# Fitting a helical minibinder to allantoicase

The surface of interest on this allantoicase from Pseudomonadota is made up of a short helical segment, neighbouring strands and the loops around them. It mixes aromatic and aliphatic side chains with polar groups. The binder is a 63-residue miniprotein.

Target sequence: MVAALNGGRSIACSDEHYGSMSNILNPGRGVNMGDGWETARRRTPGNDWVIVALGHKGEVEKVIVDTLHFKGNYPDSCSIQGAFVKGGTDSQIETQSLFWRELLPSQKLTMHAEHEFAEQIKAIGPITHIRLNVFPDGGVSRLRVLGKVSR

Starting binder sequence: QIPLKFPIDEDGFTKEELEALRRLSDDQKRNLQSYYDKLKANGASEEEFQQEVRAALRAFLAQ

Predicted complex (target, then binder):
């Protein structure tokens, strides 16, 4: 049985200059750019990211990355890492996320659209947290994580 | 490919930890570079960076 796993919270991000990381977990599609997560254009090497504590531990089967409203300022691509986190502060979890396993390999994004990924999802077992990486920067309206709830 | 600009003191890591570092993807290397840059901007020493990386890697490997 497939269920929504993303009823949790955003716990850390690289940047949220133009739009809060918490917005990507809001119900429904975004009403405008301000109702999404948007980072400043990067001036240094690297990428932007957000860490989400899932609402349920589970095995991810599908992810939706929605760039609605982001027409010139959407990320070029994204990837997702995931882990089963047994404890720690949000700061410790942020540092650990550097080493988390690949859940979704790099995927091209386009403007103003929902992007559904299922066959690309790696079977990494039950997880509690994900790190969404966007390259190099930009806006994401919504993130959905679907799968089988695990104990 | 972004070259790595952060020091890793291999003598401070176990064999398992070094193997994990060897397996890092290009994206993970970029993540470490960004983390290093963030710590240095906040005034962290090189020793503090090494300690944080070891602690995070050890915690990750223990789960």
């Amino acid at each position: 049985m497939v269920a929504a796993l993303n009823g949790g919270r955003s716990i850390a991000c690289s940047d949220e200059h133009y739009g809060s990381m918490s917005n990507i977990l809001n119900p429904g599609r975004g009403v405008n750019m301000g109702d999404g997560w948007e980072t400043a254009r990067r001036r240094t090497p690297g990428n932007d990211w957000v860490i989400v504590a899932l609402g349920h531990k589970g095995e991810v089967e599908k992810v939706i990355v929605d760039t609605l409203h982001f027409k010139g300022n959407y990320p070029d691509s994204c990837s997702i890492q995931g882990a089963f986190v047994k404890g720690g502060t949000d700061s410790q979890i942020e540092t650990q996320s550097l080493f988390w396993r690949e859940l979704l390999p790099s995927q091209k994004l386009t403007m103003h659209a929902e992007h559904e990924f299922a066959e690309q999802i790696k079977a990494i077992g039950p997880i509690t947290h994900i790190r969404l990486n966007v390259f190099p920067d930009g806006g994401v309206s919504r993130l959905r994580v679907l799968g089988k709830v695990s104990r | 490919q972004i070259p790595l600009k952060f020091p890793i003191d291999e003598d401070g890591f176990t064999k398992e930890e070094l193997e994990a570092l060897r397996r890092l993807s290009d994206d993970q290397k970029r993540n470490l570079q960004s983390y290093y840059d963030k710590l240095k901007a906040n005034g962290a020493s090189e020793e503090e960076f090494q300690q944080e990386v070891r602690a995070a890697l050890r915690a990750f490997l223990a789960q």

All structures are computer models, and every effect on binding is predicted from them rather than measured. Each round applies mutations to the template, the best binder up to that point.

## 1. A20V + R30M + A59G

A20V + R30M + A59G is predicted to stabilize the complex greatly and becomes the template. The starting binder cannot be placed reliably on the target. Now its Val20, in helix 1, lies against target Phe99, Met30 in helix 2 meets target Phe135, and Gly59 in helix 3 grazes target Gln96. Nonpolar side chains plausibly suit the aromatic rings, but no mutation can be credited alone.

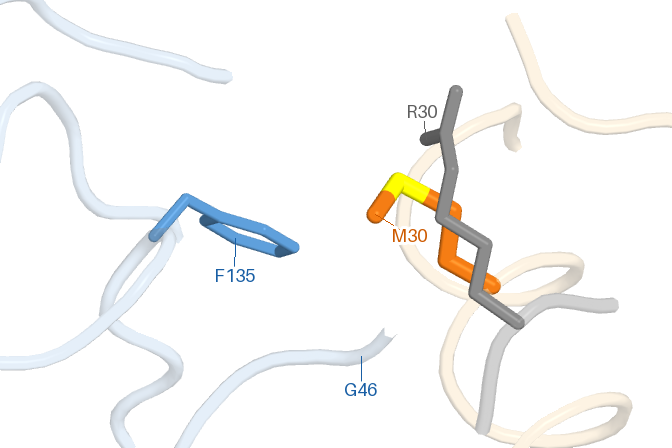
R30M near target Gly46 and Phe135, with the old side chain gray, the new one orange and target residues blue. Only one of the repeated predictions is pictured each time, with dashes for its possible hydrogen bonds; the discussion ignores those that don't recur across predictions.

## 2. D27F

With D27F, predicted affinity increases, and the mutation is kept. Asp27, in helix 2, hydrogen-bonds to target Ser79 and touches Phe135; Phe27 gives up that bond and rests against target Gln81 and Phe135. A broad nonpolar ring probably suits this strand surface better than a carboxylate, which is costly to desolvate.

Elsewhere, binder Leu24 reaches target Phe99 and binder Gln63 hydrogen-bonds to target Gln96. Binder Gln28 loses its contacts with target Gln81 and Trp100, and binder Met30 leaves Phe135.

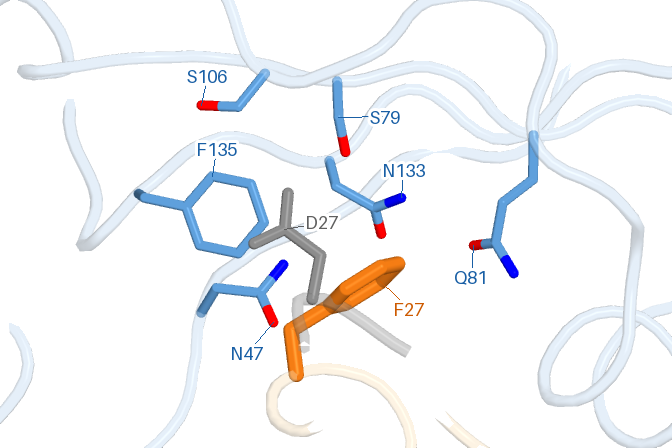
D27F with target Ser79, Gln81 and Phe135.

## 3. F27L + Y35F

F27L + Y35F leaves predicted affinity essentially unchanged, and the template stays. Leu27 still covers target Gln81 and Phe135, while Phe35 in helix 2 keeps tyrosine's contacts with target Thr95 and Leu98. Nearby hydrogen bonds change partners. Unless opposing effects cancel, neither aromaticity at position 27 nor the hydroxyl at 35 appears essential.

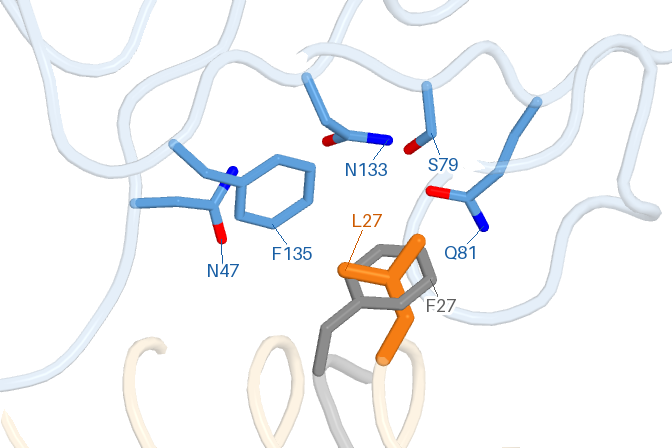
F27L with target Gln81 and Phe135.

## 4. N31L + G59D + F60Y

The N31L + G59D + F60Y variant is far inferior by the score and is dropped. Asn31, in helix 2, hydrogen-bonds to target Asn47 and Arg131, whereas leucine only leans on target Leu98 and Arg131. In helix 3, Asp59 skims target Gln92 and Gln96, and Tyr60 keeps contact with target Phe99 and Trp100 while adding a hydrogen bond to the Phe99 backbone. Binder Gln63 loses its bond to Gln96. The lost polar pairings may outweigh the new one.

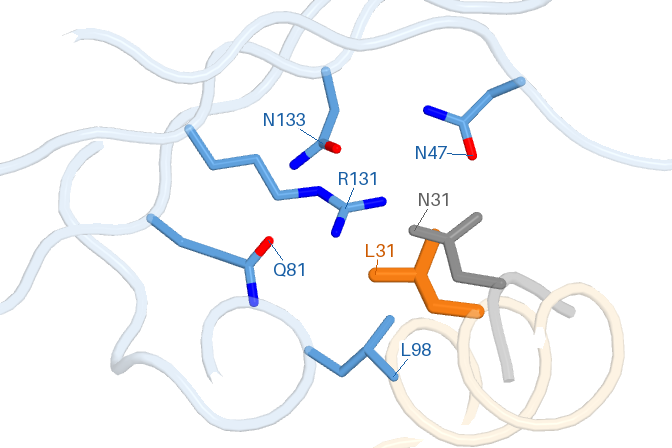
N31L with target Asn47, Leu98 and Arg131.

## 5. F27H + A56I

After F27H + A56I the modelled interaction gets much weaker, so the template stands. The more polar His27 retains target Phe135 but loses Gln81. Ile56, in helix 3, meets the same target residues as alanine: Thr95, Gln96 and Phe99. Its branched side chain may crowd the closely apposed helices, although either mutation could be responsible.

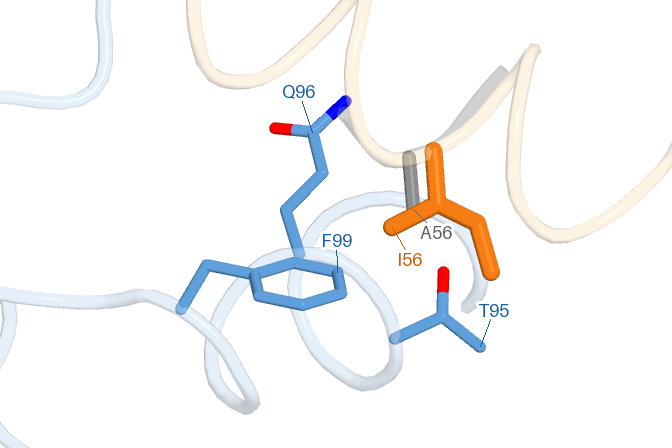
A56I with target Thr95, Gln96 and Phe99.

## 6. A62G

The predicted effect of A62G is neutral, and it is not adopted. Both alanine and glycine, late in helix 3, only brush target Lys86, so the methyl group seems to contribute little.

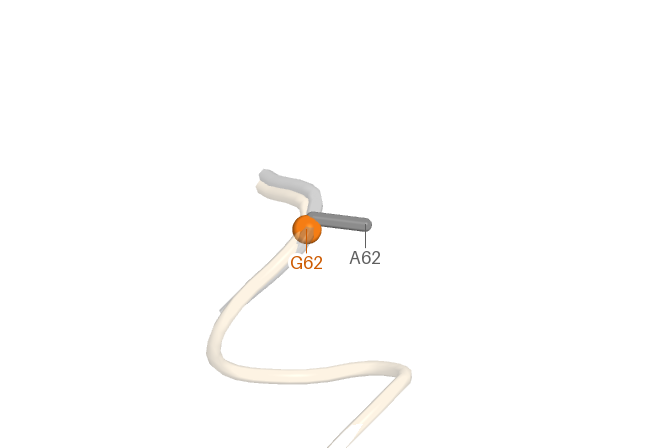
A62G, with no target residue near enough to be drawn.

## 7. Q28K + V53L + G59N

Q28K + V53L + G59N is predicted to destabilize the complex and is set aside. Gln28, in helix 2, hydrogen-bonds to the backbone of target Leu98; lysine makes only glancing contacts. In helix 3, Leu53 and Asn59 engage target Phe99 and Gln96, respectively, more fully than their predecessors. However, binder Phe27 loses target Gln81, binder Phe60 loses target Trp100, and binder Gln63 loses target Val85. The local gains apparently come at the expense of the wider fit.

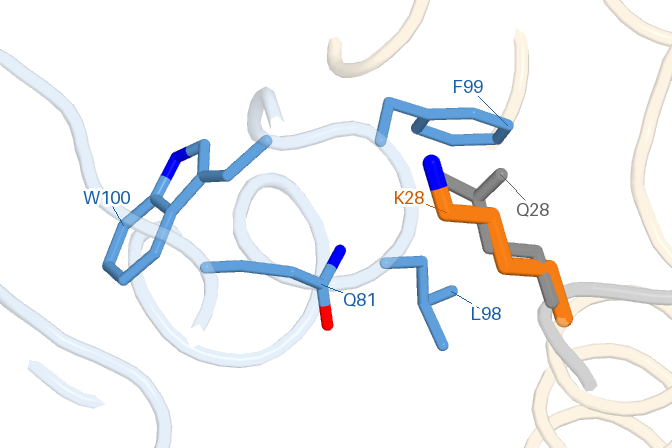
Q28K with target Gln81, Leu98, Phe99 and Trp100.

## 8. M30N + Q63M

With M30N + Q63M, predicted affinity decreases, and the template is retained. Met30 lies against target loop residues Pro45 and Gly46, which the shorter, polar asparagine scarcely reaches. At the binder's C-terminus, Gln63 touches target Val85 and hydrogen-bonds to Gln96. Met63 spreads over target Ala83, Phe84, Val85, Gln96 and Trp100 but lacks that bond. Wider coverage does not seem to repay the combined losses.

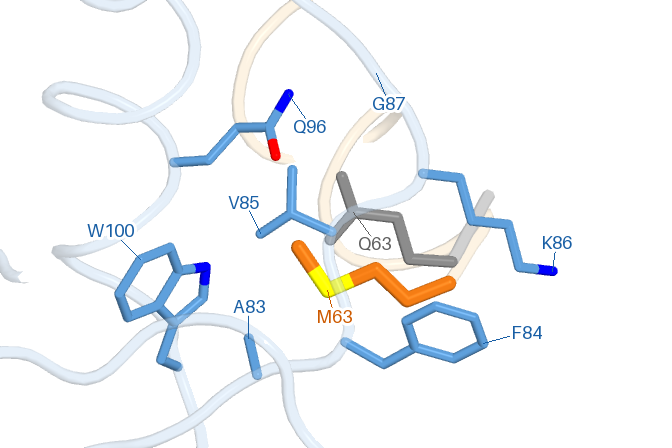
Q63M with target Ala83, Phe84, Val85, Gln96 and Trp100.

## 9. N31D + A56H + F60S

For N31D + A56H + F60S the predicted effect is strongly negative, and the variant is discarded. No dependable binding geometry remains, so explanations rest on the old contacts. Asp31 lacks the amide donor of a residue that bonds to target Asn47 and Arg131, His56 adds bulk against the target helix, and Ser60 removes the ring covering target Phe99 and Trp100. Any of these could matter.

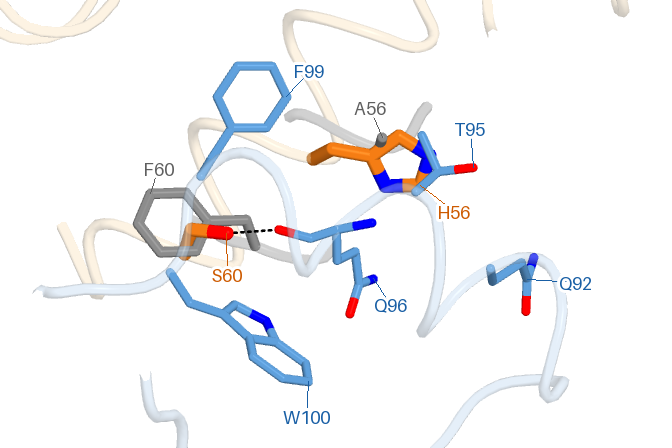
A56H + F60S with target Thr95, Gln96, Phe99 and Trp100.

## 10. F27L + F60A

F27L + F60A proves far inferior by the score and is not kept. Leu27 preserves contact with target Gln81 and Phe135, but Ala60 hardly reaches target Phe99 and Trp100. Because F27L is tolerated in round 3, with similar shifts in neighbouring hydrogen bonds, losing the Phe60 ring is the likelier cause.

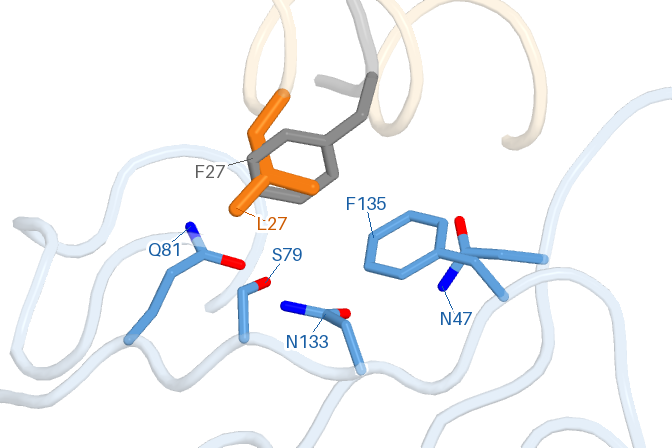
F27L beside target Gln81, Asn133 and Phe135.

## 11. A56H + Q63E

A56H + Q63E is predicted to destabilize the complex severely, leaving the template in place. The binder's position becomes uncertain. Histidine may not fit where Ala56 meets target Thr95, Gln96 and Phe99, and Glu63 puts a charge in place of the amide that bonds to Gln96. Their effects cannot be separated.

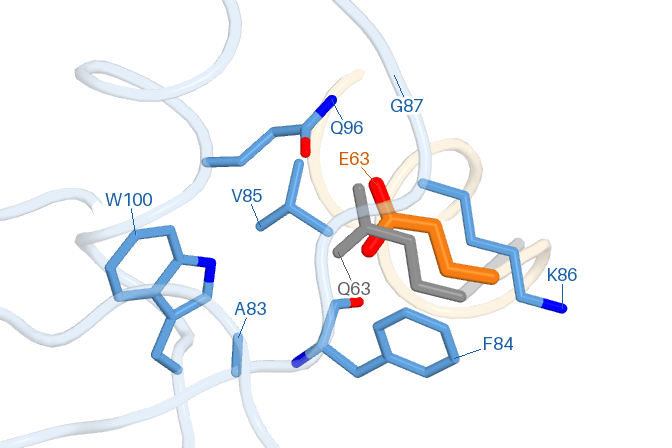
Q63E with target Val85, Lys86 and Gln96.

## 12. A56K

With A56K alone, predicted affinity decreases sharply, and the mutation is rejected. Replacing the methyl group that nestles against target Thr95, Gln96 and Phe99 with a long, charged chain leaves no reliable docking arrangement. Together with the isoleucine and histidine variants, this suggests room for only a small residue.

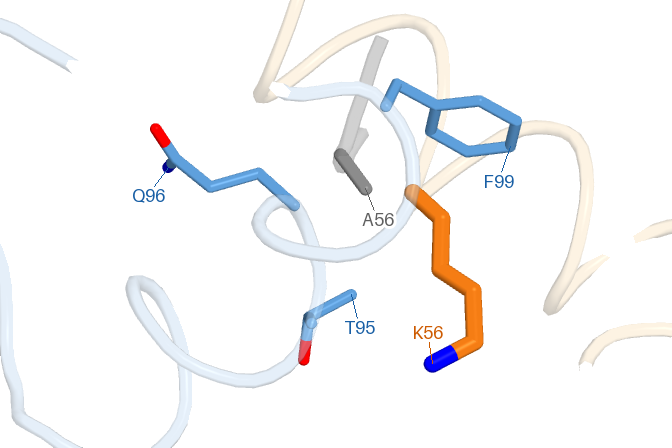
A56K with target Thr95, Gln96 and Phe99.

## 13. Q28Y

Under Q28Y the modelled interaction gets much weaker, and the template is unchanged. Gln28 bonds to the backbone of target Leu98, whereas the tyrosine variant has no well-defined placement. As with lysine in round 7, the replacement seems unable to reproduce the fit of a slim, neutral amide.

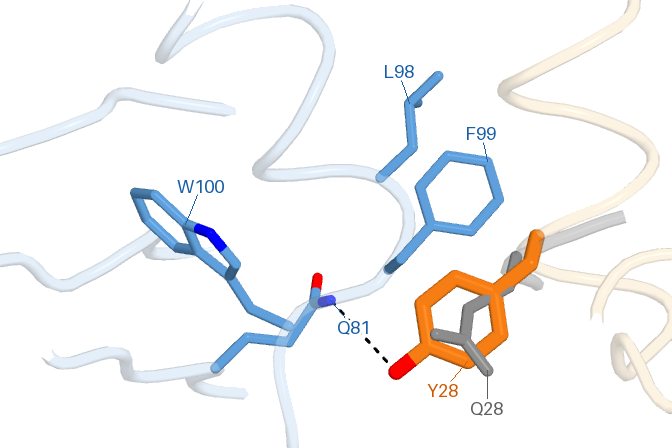
Q28Y with target Gln81, Leu98, Phe99 and Trp100.

## 14. L21I + F27G

L21I + F27G has a large negative predicted effect and is dropped. Leu21, in helix 1, touches target Phe99, and Phe27 covers target Gln81 and Phe135; neither replacement holds a lasting contact. Binder Gln28 and Asn31 also switch hydrogen-bond partners. Lost nonpolar packing is a likely cause, and glycine may additionally loosen helix 2.

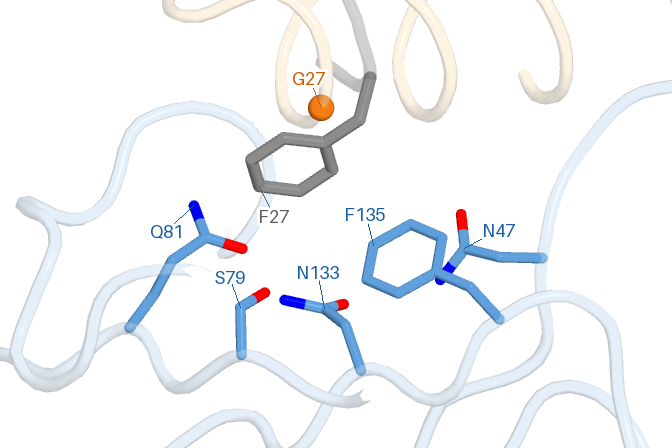
F27G with target Gln81 and Phe135.

## 15. I2Y + P3R

I2Y + P3R is superior by the score and becomes the template. Both positions lie in the binder's N-terminal loop and make no persistent contact with the target before or after. The contacts do not explain this gain.

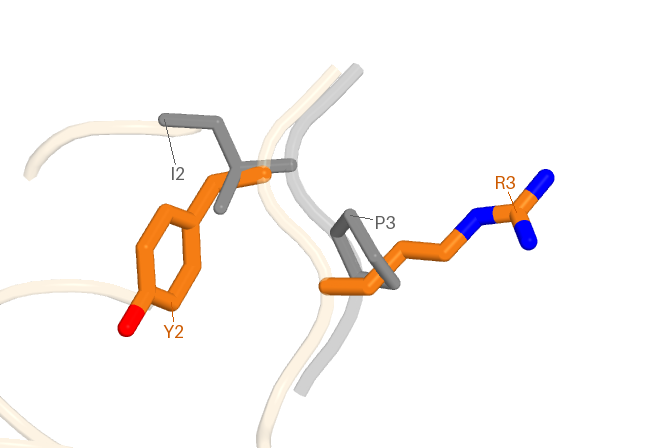
I2Y + P3R, with no target residue near enough to be drawn.

## 16. K38R

K38R leaves the modelled interaction about as strong as before and is not adopted. Lys38, in helix 2, has no regular partner on the target, while arginine forms a salt bridge with target Glu94. Such a peripheral ion pair may only just repay the cost of displacing water and ordering the side chains.

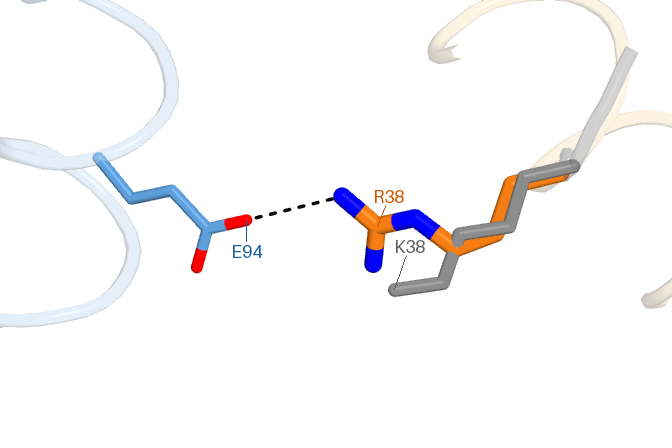
K38R with target Glu94.

## 17. E52K + L57F

With E52K + L57F, both in helix 3, predicted affinity decreases, and the template stays. Lys52 reverses the charge and loses glutamate's faint contact with target Thr95. Phe57 meets target Phe99, as leucine does. Binder Phe27 trades target Phe135 for Glu102, binder Gln28 moves its backbone bond from target Leu98 to Phe99, and binder Val20 loses Phe99. The larger ring may be displacing its neighbours, though the charge reversal could contribute.

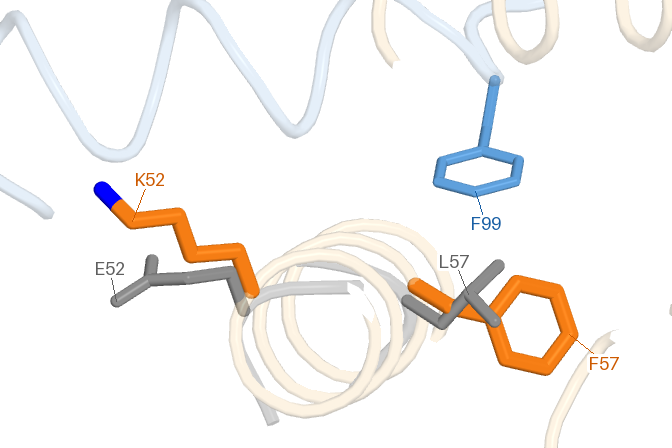
E52K + L57F with target Phe99.

## What the target asks of a binder

The best design is the template from round 15, carrying I2Y + P3R + A20V + D27F + R30M + A59G. It is far superior to the start by the score, and its interface is predicted with confidence.

Final binder sequence: QYRLKFPIDEDGFTKEELEVLRRLSDFQKMNLQSYYDKLKANGASEEEFQQEVRAALRGFLAQ

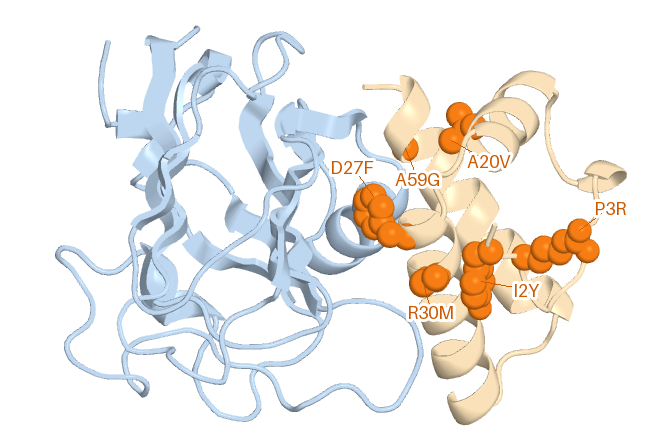
The whole final complex, with the target pale blue, the binder pale orange and side chains that differ from the start as orange spheres.

The predictions favor a nonpolar cradle around target Phe99, built from binder Val20, Leu21, Leu24, Leu57 and Phe60, whose ring also covers target Trp100. Binder position 27 suits a sizeable hydrophobic residue, phenylalanine or apparently leucine, over target Gln81 and Phe135. Binder Met30 against target Gly46 and an aromatic residue at 35 against target Thr95 and Leu98 extend the packing, while position 56 is best left as a small alanine.

The predictions also favor neutral amides at the polar sites: binder Gln28 for the target Leu98 backbone, binder Asn31 for target Asn47 and Arg131, and binder Gln63 for target Gln96, although only position 28 is tested alone. They argue against bulk at 56, small residues at 27 or 60, and exchanging these hydrogen bonds merely for more contact.